The starting design was an antibody Fv modelled against a DUF6471 domain-containing protein from Gammaproteobacteria. All structures and binding outcomes described here were computed, and none was measured.

Target: MNPDQNIKNRHSLSPYKLAITRYIRSSLALKGMKYEDLSMALDKKGICMTPENLRSKTHKGMFSADLFAVIVDVLELEDTALQEILKQVKNV

Starting design: VH: QVQLVQSGAEVKKPGASVKVSCKASGYTFTSYSIHWVRQAPGQGLEWIGKILVFFELTHFNQKFEDRATLTVDRSTSTVYMELSSLRSEDTAVYYCAKRDPSFLAYWGQGTTVTVSS VL: DIQMTQSPSSLSASVGDRVTITCRTSGNVRKMFAWYQQKPGKAPKLLIYNIDILADAVPSRFSGSGSGTDYTLTISSLQPEDFATYYCQHNWFNDVTFGGGTKVEIK

Here is the predicted structure of the unmutated complex.
């Protein structure tokens, strides 16, 4: 992929990244959870992620699909996650 | 107008299995999990487990992992809870329930299961 | 694996009384805490969620409070329809646990 396509992709994906960032942050806030709590829950699943690493990935809105799926499962967001994220993208 | 309608009362002998149905309506069935909770006579509420309908992925209370099974029929928007190797202490009212969004806001009417010899 | 201790197990009260029910958790559940009301022969009804938010159509005489490991349900002025059993519940990383219940009876 050439450099110009990378810049175009970043622009096109930006609304989706922002929606993911806002959704995860608001979900943690609603549950009163810190990244330390999420890190501990992932560790019980055998997934080693520091609170700092999780905070950084959330800020960027950039999770691998498998990691995002586990976070949705652990935070019990399976009922609303995709619909709420896509709803926010449409409003941008 | 979310509704959860459960199957009728069951009487079983020890060692048998029971299968309770929960028919959902008023929402997109595959987008939400269904939880199961039981209540023995004169006792409190006990969470059995949940099924994420879309993925048919289950989570159980460790107490029930060996004996409980959750399945779905998407064509009828119905979840089934099966409990095997029944004992007298499994006598209870069994409820299905749905979150909105994070806590159990909608409950079925309950299904009485009686285990006696 | 977060345990719940709900107290008292029962209480007697008169219409108009202020009633307080407590739950203690063995670990911090943050805001993943709820209260349910159950009348005989009926399914439980969600009363309060996320510690202090009233569910739809729940009267304002009900309130929730607490943080960390200590949580309280308060009924400011008990009404005839409030005689029921009350359950606390936490939901922590697919660990769903209910308290033992508090039966509120007419004095």
């Amino acid at each position: 992929m050439n450099p110009d396509q990378n810049i175009k992709n970043r622009h096109s994906l930006s609304p989706y990244k922002l929606a993911i960032t806002r959704y995860i942050r608001s979900s943690l806030a609603l549950k009163g959870m810190k990244y330390e709590d999420l890190s501990m829950a992932l560790d019980k699943k055998g997934i080693c992620m520091t609170p700092e690493n999780l905070r950084s990935k959330t800020h960027k809105g950039m999770f691998s699909a498998d990691l995002f799926a586990v976070i949705v499962d652990v935070l019990e967001l399976e009922d609303t996650a995709l619909q709420e994220i896509l709803k926010q993208v449409k409003n941008v | 107008q979310v509704q959860l309608v459960q199957s009728g009362a069951e009487v079983k002998k020890p060692g048998a299995s029971v299968k309770v149905s929960c028919k959902a309506s008023g929402y997109t069935f595959t987008s939400y999990s269904i939880h199961w909770v039981r209540q023995a006579p004169g006792q409190g509420l006990e969470w059995i487990g949940k099924i994420l309908v879309f993925f048919e992925l289950t989570h159980f209370n460790q107490k029930f992992e060996d004996r409980a099974t959750l399945t779905v029929d998407r064509s009828t928007s119905t979840v089934y809870m099966e409990l095997s190797s029944l004992r007298s202490e499994d006598t209870a009212v069994y409820y299905c329930a749905k979150r909105d969004p994070s806590f159990l806001a909608y409950w079925g009417q309950g299904t009485t299961v009686t285990v006696s010899s | 694996d977060i345990q719940m201790t709900q107290s008292p197990s029962s209480l007697s009260a008169s219409v108009g009384d202020r009633v307080t029910i407590t739950c203690r958790t063995s670990g911090n559940v943050r805001k993943m805490f709820a209260w349910y009301q159950q009348k005989p022969g009926k399914a439980p009804k969600l009363l309060i969620y996320n510690i202090d938010i009233l569910a739809d159509a729940v009267p304002s005489r009900f309130s929730g409070s607490g943080s960390g490991t200590d949580y309280t349900l308060t009924i400011s002025s008990l009404q005839p329809e409030d005689f029921a059993t009350y359950y606390c519940q936490h939901n922590w990383f697919n660990d769903v646990t209910f308290g033992g219940g508090t039966k509120v009876e007419i004095k």

Residues are numbered sequentially along each chain, without an antibody numbering scheme. Binder residues carry VH or VL, and the rest belong to the target.

The Fv covered two neighbouring patches. One was acidic: VH Lys50 and VH Arg99 formed salt bridges with Glu76 and Glu78, VH Arg99 also reached Asp79, and VH His59 hydrogen-bonded to Asp73. On the other, CDR-L1 lay along Lys31 to Asp37, while VL Trp92 and VL Phe93 of CDR-L3 rested on Met33 and Asp37. Each variant was made from the best design so far, the template, and compared with it.

The predicted binding verdict for VH S102N with VL K31L was steady. VH Ser102 in CDR-H3 had only grazed the target's Lys31, and asparagine hydrogen-bonded to it. VL Leu31 kept the lysine's backbone hydrogen bond to that same target residue and its packing on Lys31 and Gly32. The extra hydrogen bond brought no evident benefit in this pairing, and neither mutation was kept.

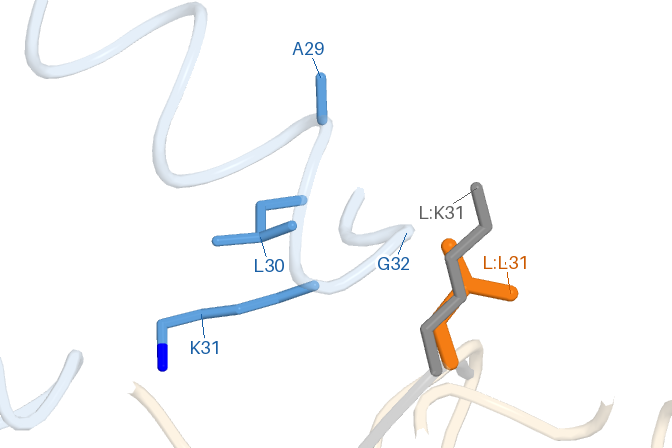
VL K31L beside target Ala29 to Gly32, with the old side chain gray, the new one orange and target residues blue. The close-ups each come from a single predicted structure, whose polar contacts are dashed; some don't hold up in repeat predictions, and the text doesn't count them.

Given VH S33R, the binder was expected to bind about as before. This CDR-H1 serine had hydrogen-bonded to Asp79 through both backbone and side chain. Arginine instead formed salt bridges with Asp73, Glu76 and Glu78, but VH Lys50 lost Glu78, VH His59 lost Asp73 and VL Asn91 lost Glu76. It seems to have taken over partners that were already served, and the template stayed.

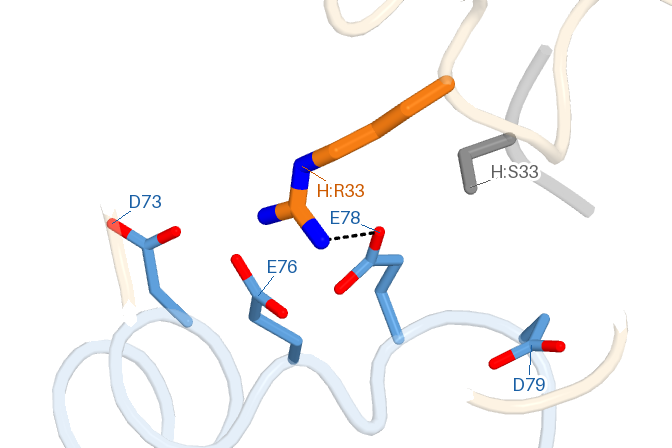
VH S33R with target Asp73, Glu76, Glu78 and Asp79.

The outcome of VH R99D with VH S102E was a predicted loss of binding. The variant could not be placed confidently on the target. VH Arg99 had paired with Glu76, Glu78 and Asp79, so an aspartate there would probably face repulsion. That is the likelier cause, although the glutamate replacing VH Ser102 near Lys31 was not tested separately.

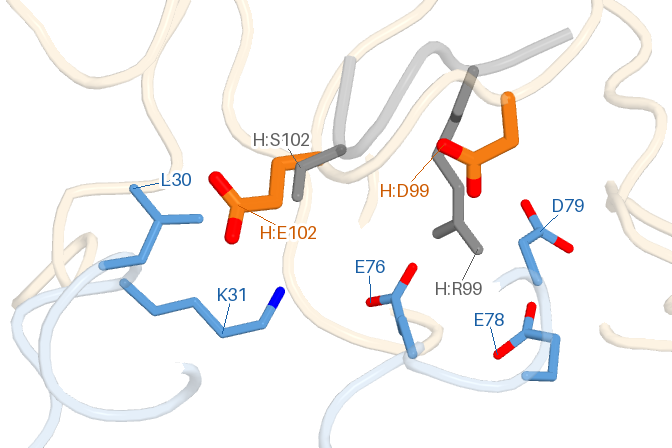
VH R99D and S102E laid onto the template's pose, with target Leu30, Lys31, Glu76, Glu78 and Asp79.

With VH S31H and VH S33L, predicted binding worsened. Again no reliable pose emerged. VH Ser31 had lightly brushed Glu78, Asp79 and Gln83, and VH Ser33 had bonded to Asp79. Leucine cannot replace a hydroxyl's hydrogen bond and may sit poorly among carboxylates, but the histidine could also have contributed.

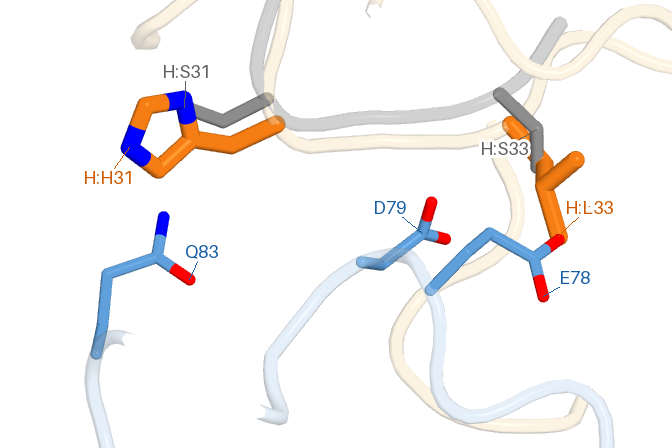
VH S31H and S33L laid onto the template's pose, with target Glu78, Asp79 and Gln83.

A binder carrying VH Y32M was expected to bind no differently. Methionine packed against Asp79 as the CDR-H1 tyrosine had, suggesting that this contact did not require a ring. It was not adopted.

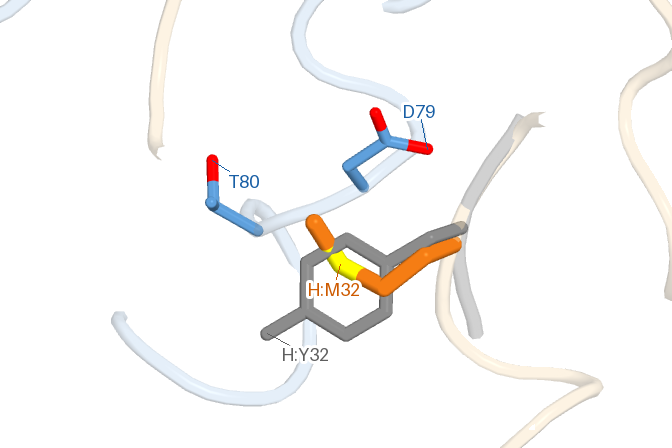
VH Y32M with target Asp79 and Thr80.

The outcome of VL I53K was no real change in predicted binding. Neither side chain at this CDR-L2 position made lasting contact with the target, so the added charge apparently had nothing to pair with.

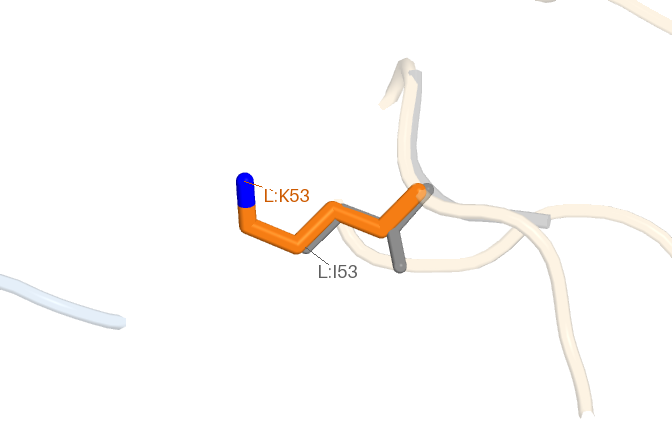
VL I53K, with no target residue close enough to draw.

For VH Y32H, the predicted verdict was improved binding. Histidine packed on Asp79, just as tyrosine had, so the contacts do not explain the gain. A smaller polar ring may suit this acidic edge. The variant became the template.

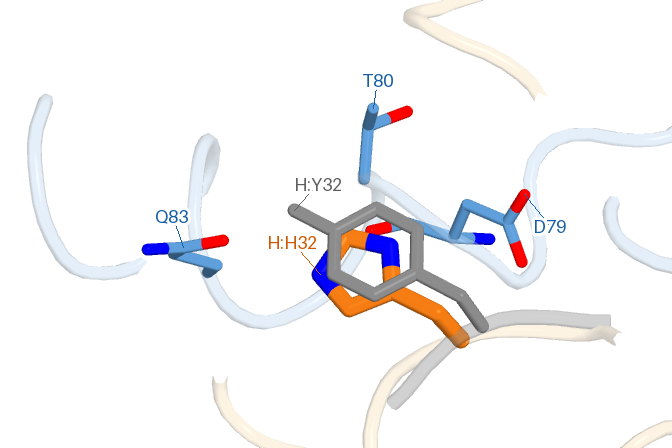
VH Y32H with target Asp79, Thr80 and Gln83.

Given VL K31L alone, the binder was predicted to hold the target about equally well. The backbone hydrogen bond and packing on target Lys31 and Gly32 persisted, and VL Phe93 additionally reached Leu75. This CDR-L1 position appeared to need its main chain more than its charge. The lysine stayed.

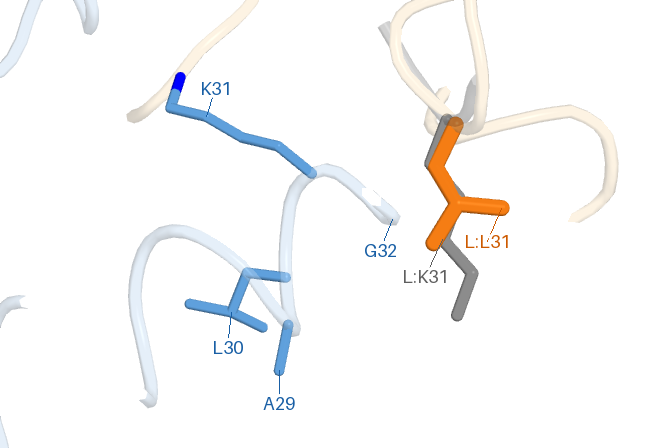
VL K31L with target Ala29, Leu30, Lys31 and Gly32.

VL N50G resulted in no real change in computed binding. The CDR-L2 asparagine had only skimmed Leu30, and glycine made no consistent contact. So marginal a touch seemed dispensable, and the template was unchanged.

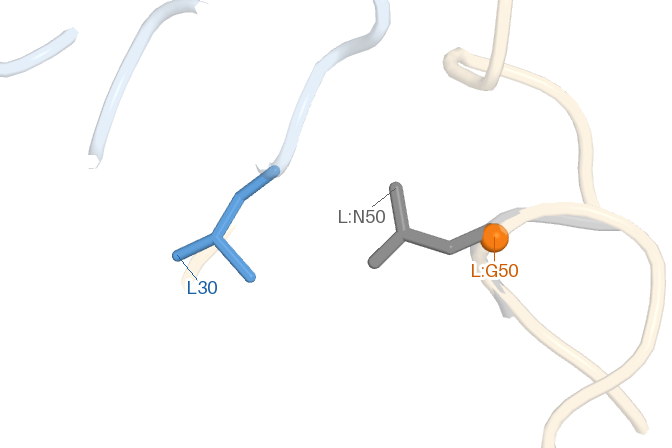
VL N50G with target Leu30.

Predicted binding worsened with VH H32R and VH S33K. VH Arg32 added a salt bridge to Asp79. VH Lys33 exchanged the serine's hydrogen bonds, which in this template reached both Glu78 and Asp79, for salt bridges with Asp73 and Glu78. Meanwhile VH Lys50 and VH Leu52 lost Glu78, and VH His59 lost Asp73. As with S33R, a long cation seemed to displace existing contacts, though this loss cannot be assigned to either mutation alone.

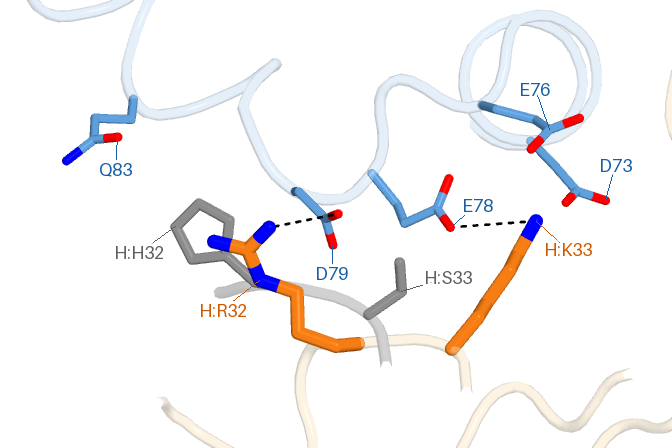
VH H32R and S33K with target Asp73, Glu76, Glu78, Asp79 and Gln83.

With VH S31L and VH K50F, the binder was expected to bind far worse. No trustworthy pose was obtained. VH Ser31 had been peripheral, whereas VH Lys50 in CDR-H2 had bridged Glu76 and Glu78. Putting a nonpolar ring against those charges was probably the larger cost, but the mutations were not separated.

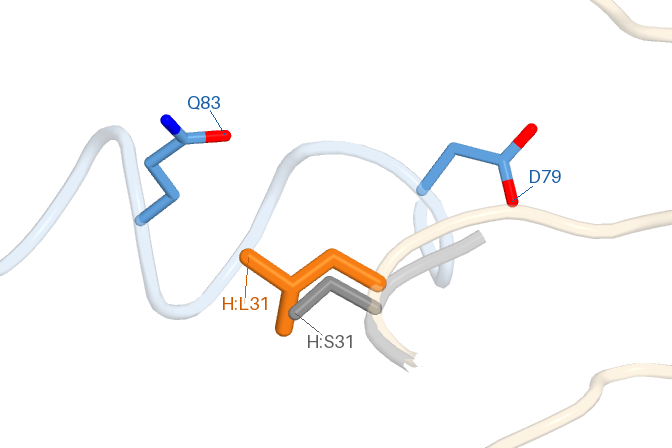
VH S31L laid onto the template's pose, with target Asp79 and Gln83.

The outcome of VL F93W was a loss of predicted binding. Phenylalanine had nestled among Met33, Asp37, Ala41 and Val74. Tryptophan kept only Ala41 of these, leaning on Lys44 and making a backbone hydrogen bond to Glu76, while VL Lys31 and VL Asn50 picked up Leu30. The larger ring apparently did not fit the same hollow.

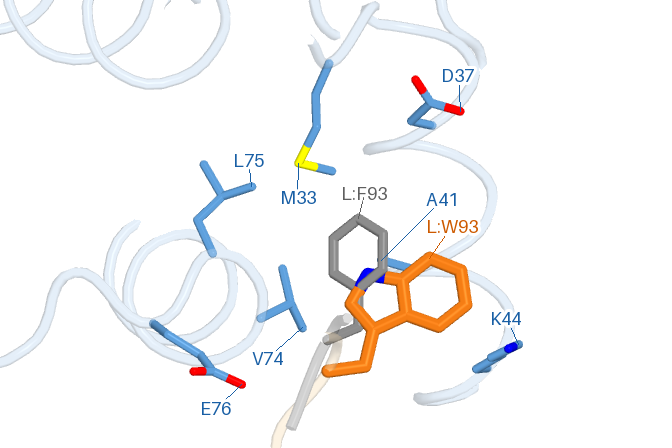
VL F93W with target Met33, Asp37, Ala41, Lys44, Val74, Leu75 and Glu76.

The computed verdict for VL M32D was steady binding. Aspartate kept the CDR-L1 methionine's packing on target Lys31 and added a salt bridge to it. VL Lys31 and VL Asn50 gained contact with Leu30, but VL Asn91 lost its hydrogen bond to Glu76. These changes may have offset one another, and the methionine stayed.

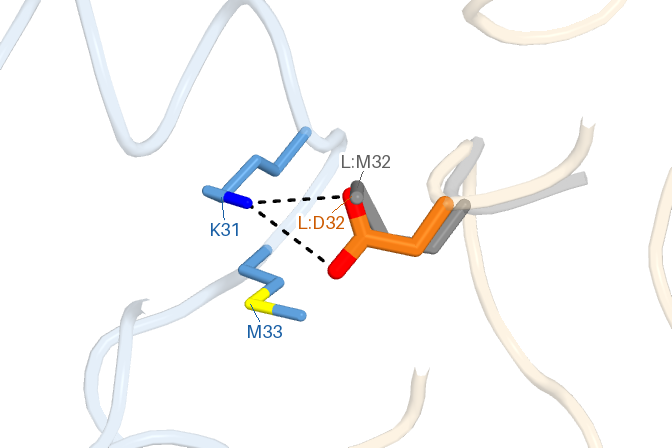
VL M32D with target Lys31 and Met33.

Given VL N94P, the binder was predicted to bind less well. The asparagine had hydrogen-bonded to the backbone of Asp73 and, through its own backbone, to Glu76. Proline, which has neither a backbone NH nor a polar side chain, merely brushed Lys44. Neighbouring VL Phe93 left Met33 and Asp37 for Lys44 and Lys45, suggesting that the asparagine had helped hold CDR-L3 in place.

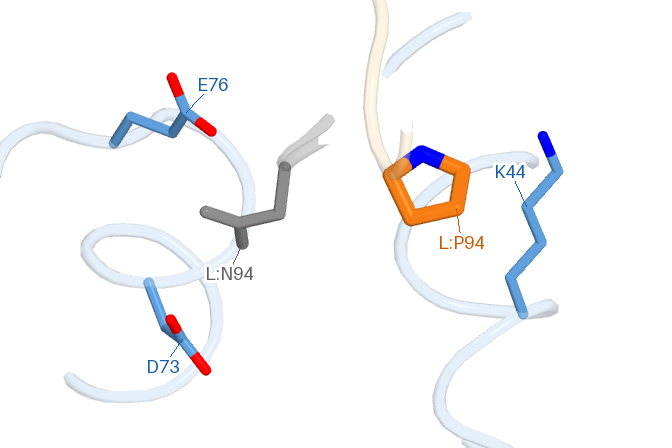
VL N94P with target Lys44, Asp73 and Glu76.

VL R30L brought a predicted loss of binding. The variant had no dependable pose. The CDR-L1 arginine had packed on Gly32 and Met33 and formed a salt bridge with Asp37, which leucine cannot do. Those contacts seem to have outweighed any repulsion from nearby Lys34.

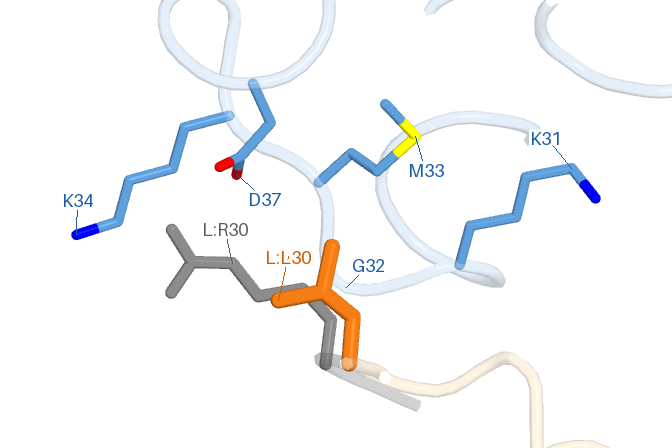
VL R30L with target Lys31 to Lys34 and Asp37.

Predicted binding improved with VL V96Y. The CDR-L3 valine had made no regular target contact, whereas tyrosine packed on Glu76 and hydrogen-bonded to it. VL Asn91 gave up its own bond to Glu76, and VL Phe93 gained Leu75. The ring plausibly filled unused space while still offering the carboxylate a donor. This variant became the template.

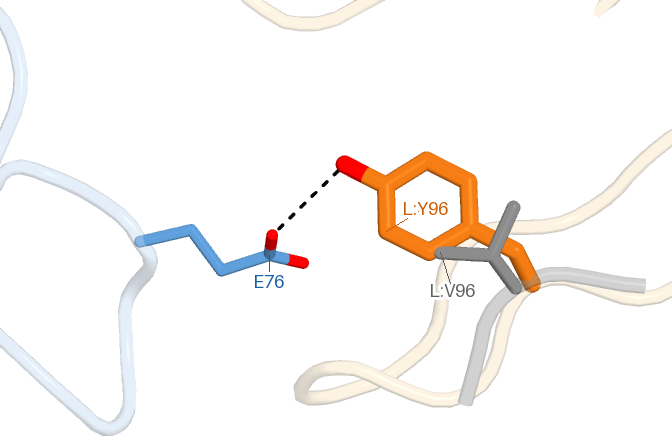
VL V96Y with target Glu76.

A binder given VL F93K was expected to bind far worse. The ring's packing on Met33, Asp37, Ala41, Val74 and Leu75 vanished, and the lysine lay near the like-charged Lys44. VL Arg30 also lost Met33, and VH His59 lost Asp73. Together with F93W, this suggested a site that selects for both size and nonpolar character.

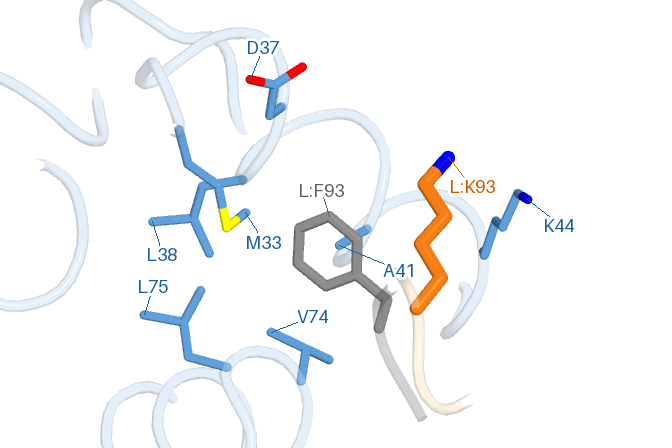
VL F93K with target Met33, Asp37, Leu38, Ala41, Lys44, Val74 and Leu75.

The outcome of VH L52I with VH S102D was a gain in predicted binding. Isoleucine in CDR-H2 packed on Glu78 as leucine had, and aspartate turned a glancing contact with target Lys31 into a salt bridge. VH Ser31 and VH Ser33 gained hydrogen bonds to Gln83 and Glu78 respectively, while VH Arg99 lost its salt bridge with Glu78. The new charge pair is an appealing explanation, but neither mutation was tested alone. Both were kept.

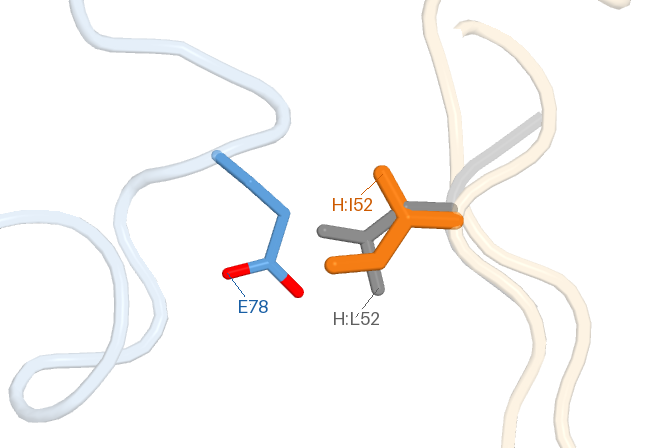
VH L52I with target Glu78.

That variant was the best design overall, carrying VH Y32H, VH L52I, VH S102D and VL V96Y. Its predicted binding was far better than the start's, although the modelled interface was only moderately confident.

Final design: VH: QVQLVQSGAEVKKPGASVKVSCKASGYTFTSHSIHWVRQAPGQGLEWIGKIIVFFELTHFNQKFEDRATLTVDRSTSTVYMELSSLRSEDTAVYYCAKRDPDFLAYWGQGTTVTVSS VL: DIQMTQSPSSLSASVGDRVTITCRTSGNVRKMFAWYQQKPGKAPKLLIYNIDILADAVPSRFSGSGSGTDYTLTISSLQPEDFATYYCQHNWFNDYTFGGGTKVEIK

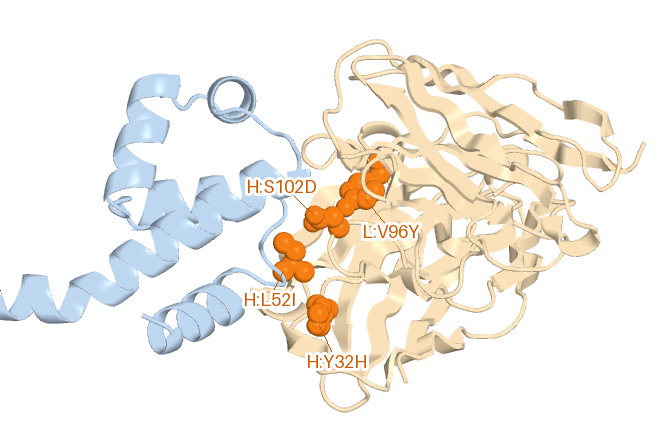
The final complex, with the target pale blue, the binder pale orange and side chains that differ from the start as orange spheres.

On the acidic patch, the predictions favored keeping VH Lys50 and VH Arg99 as positive partners, surrounded by hydrogen-bonding groups: VH Ser33, VH His59, VL Asn94 and VL Tyr96. Histidine was the preferred residue tried at VH 32. Extra cations in CDR-H1 brought no gain, and variants that replaced either existing cation or put leucine at VH 31 or 33 fared worse, though always with a second mutation present.

On the other patch, the predictions favored phenylalanine at VL 93 for the hollow around Met33, Ala41 and Val74, and arginine at VL 30 for Asp37. VL Trp92 packed alongside but was never varied. Aspartate at VH 102, facing target Lys31, was favored in combination with VH Ile52, while VL 31, 32, 50 and 53 tolerated the substitutions tried. The clearest things to avoid were a bulkier or charged side chain at VL 93, proline at VL 94 and loss of the VL 30 arginine.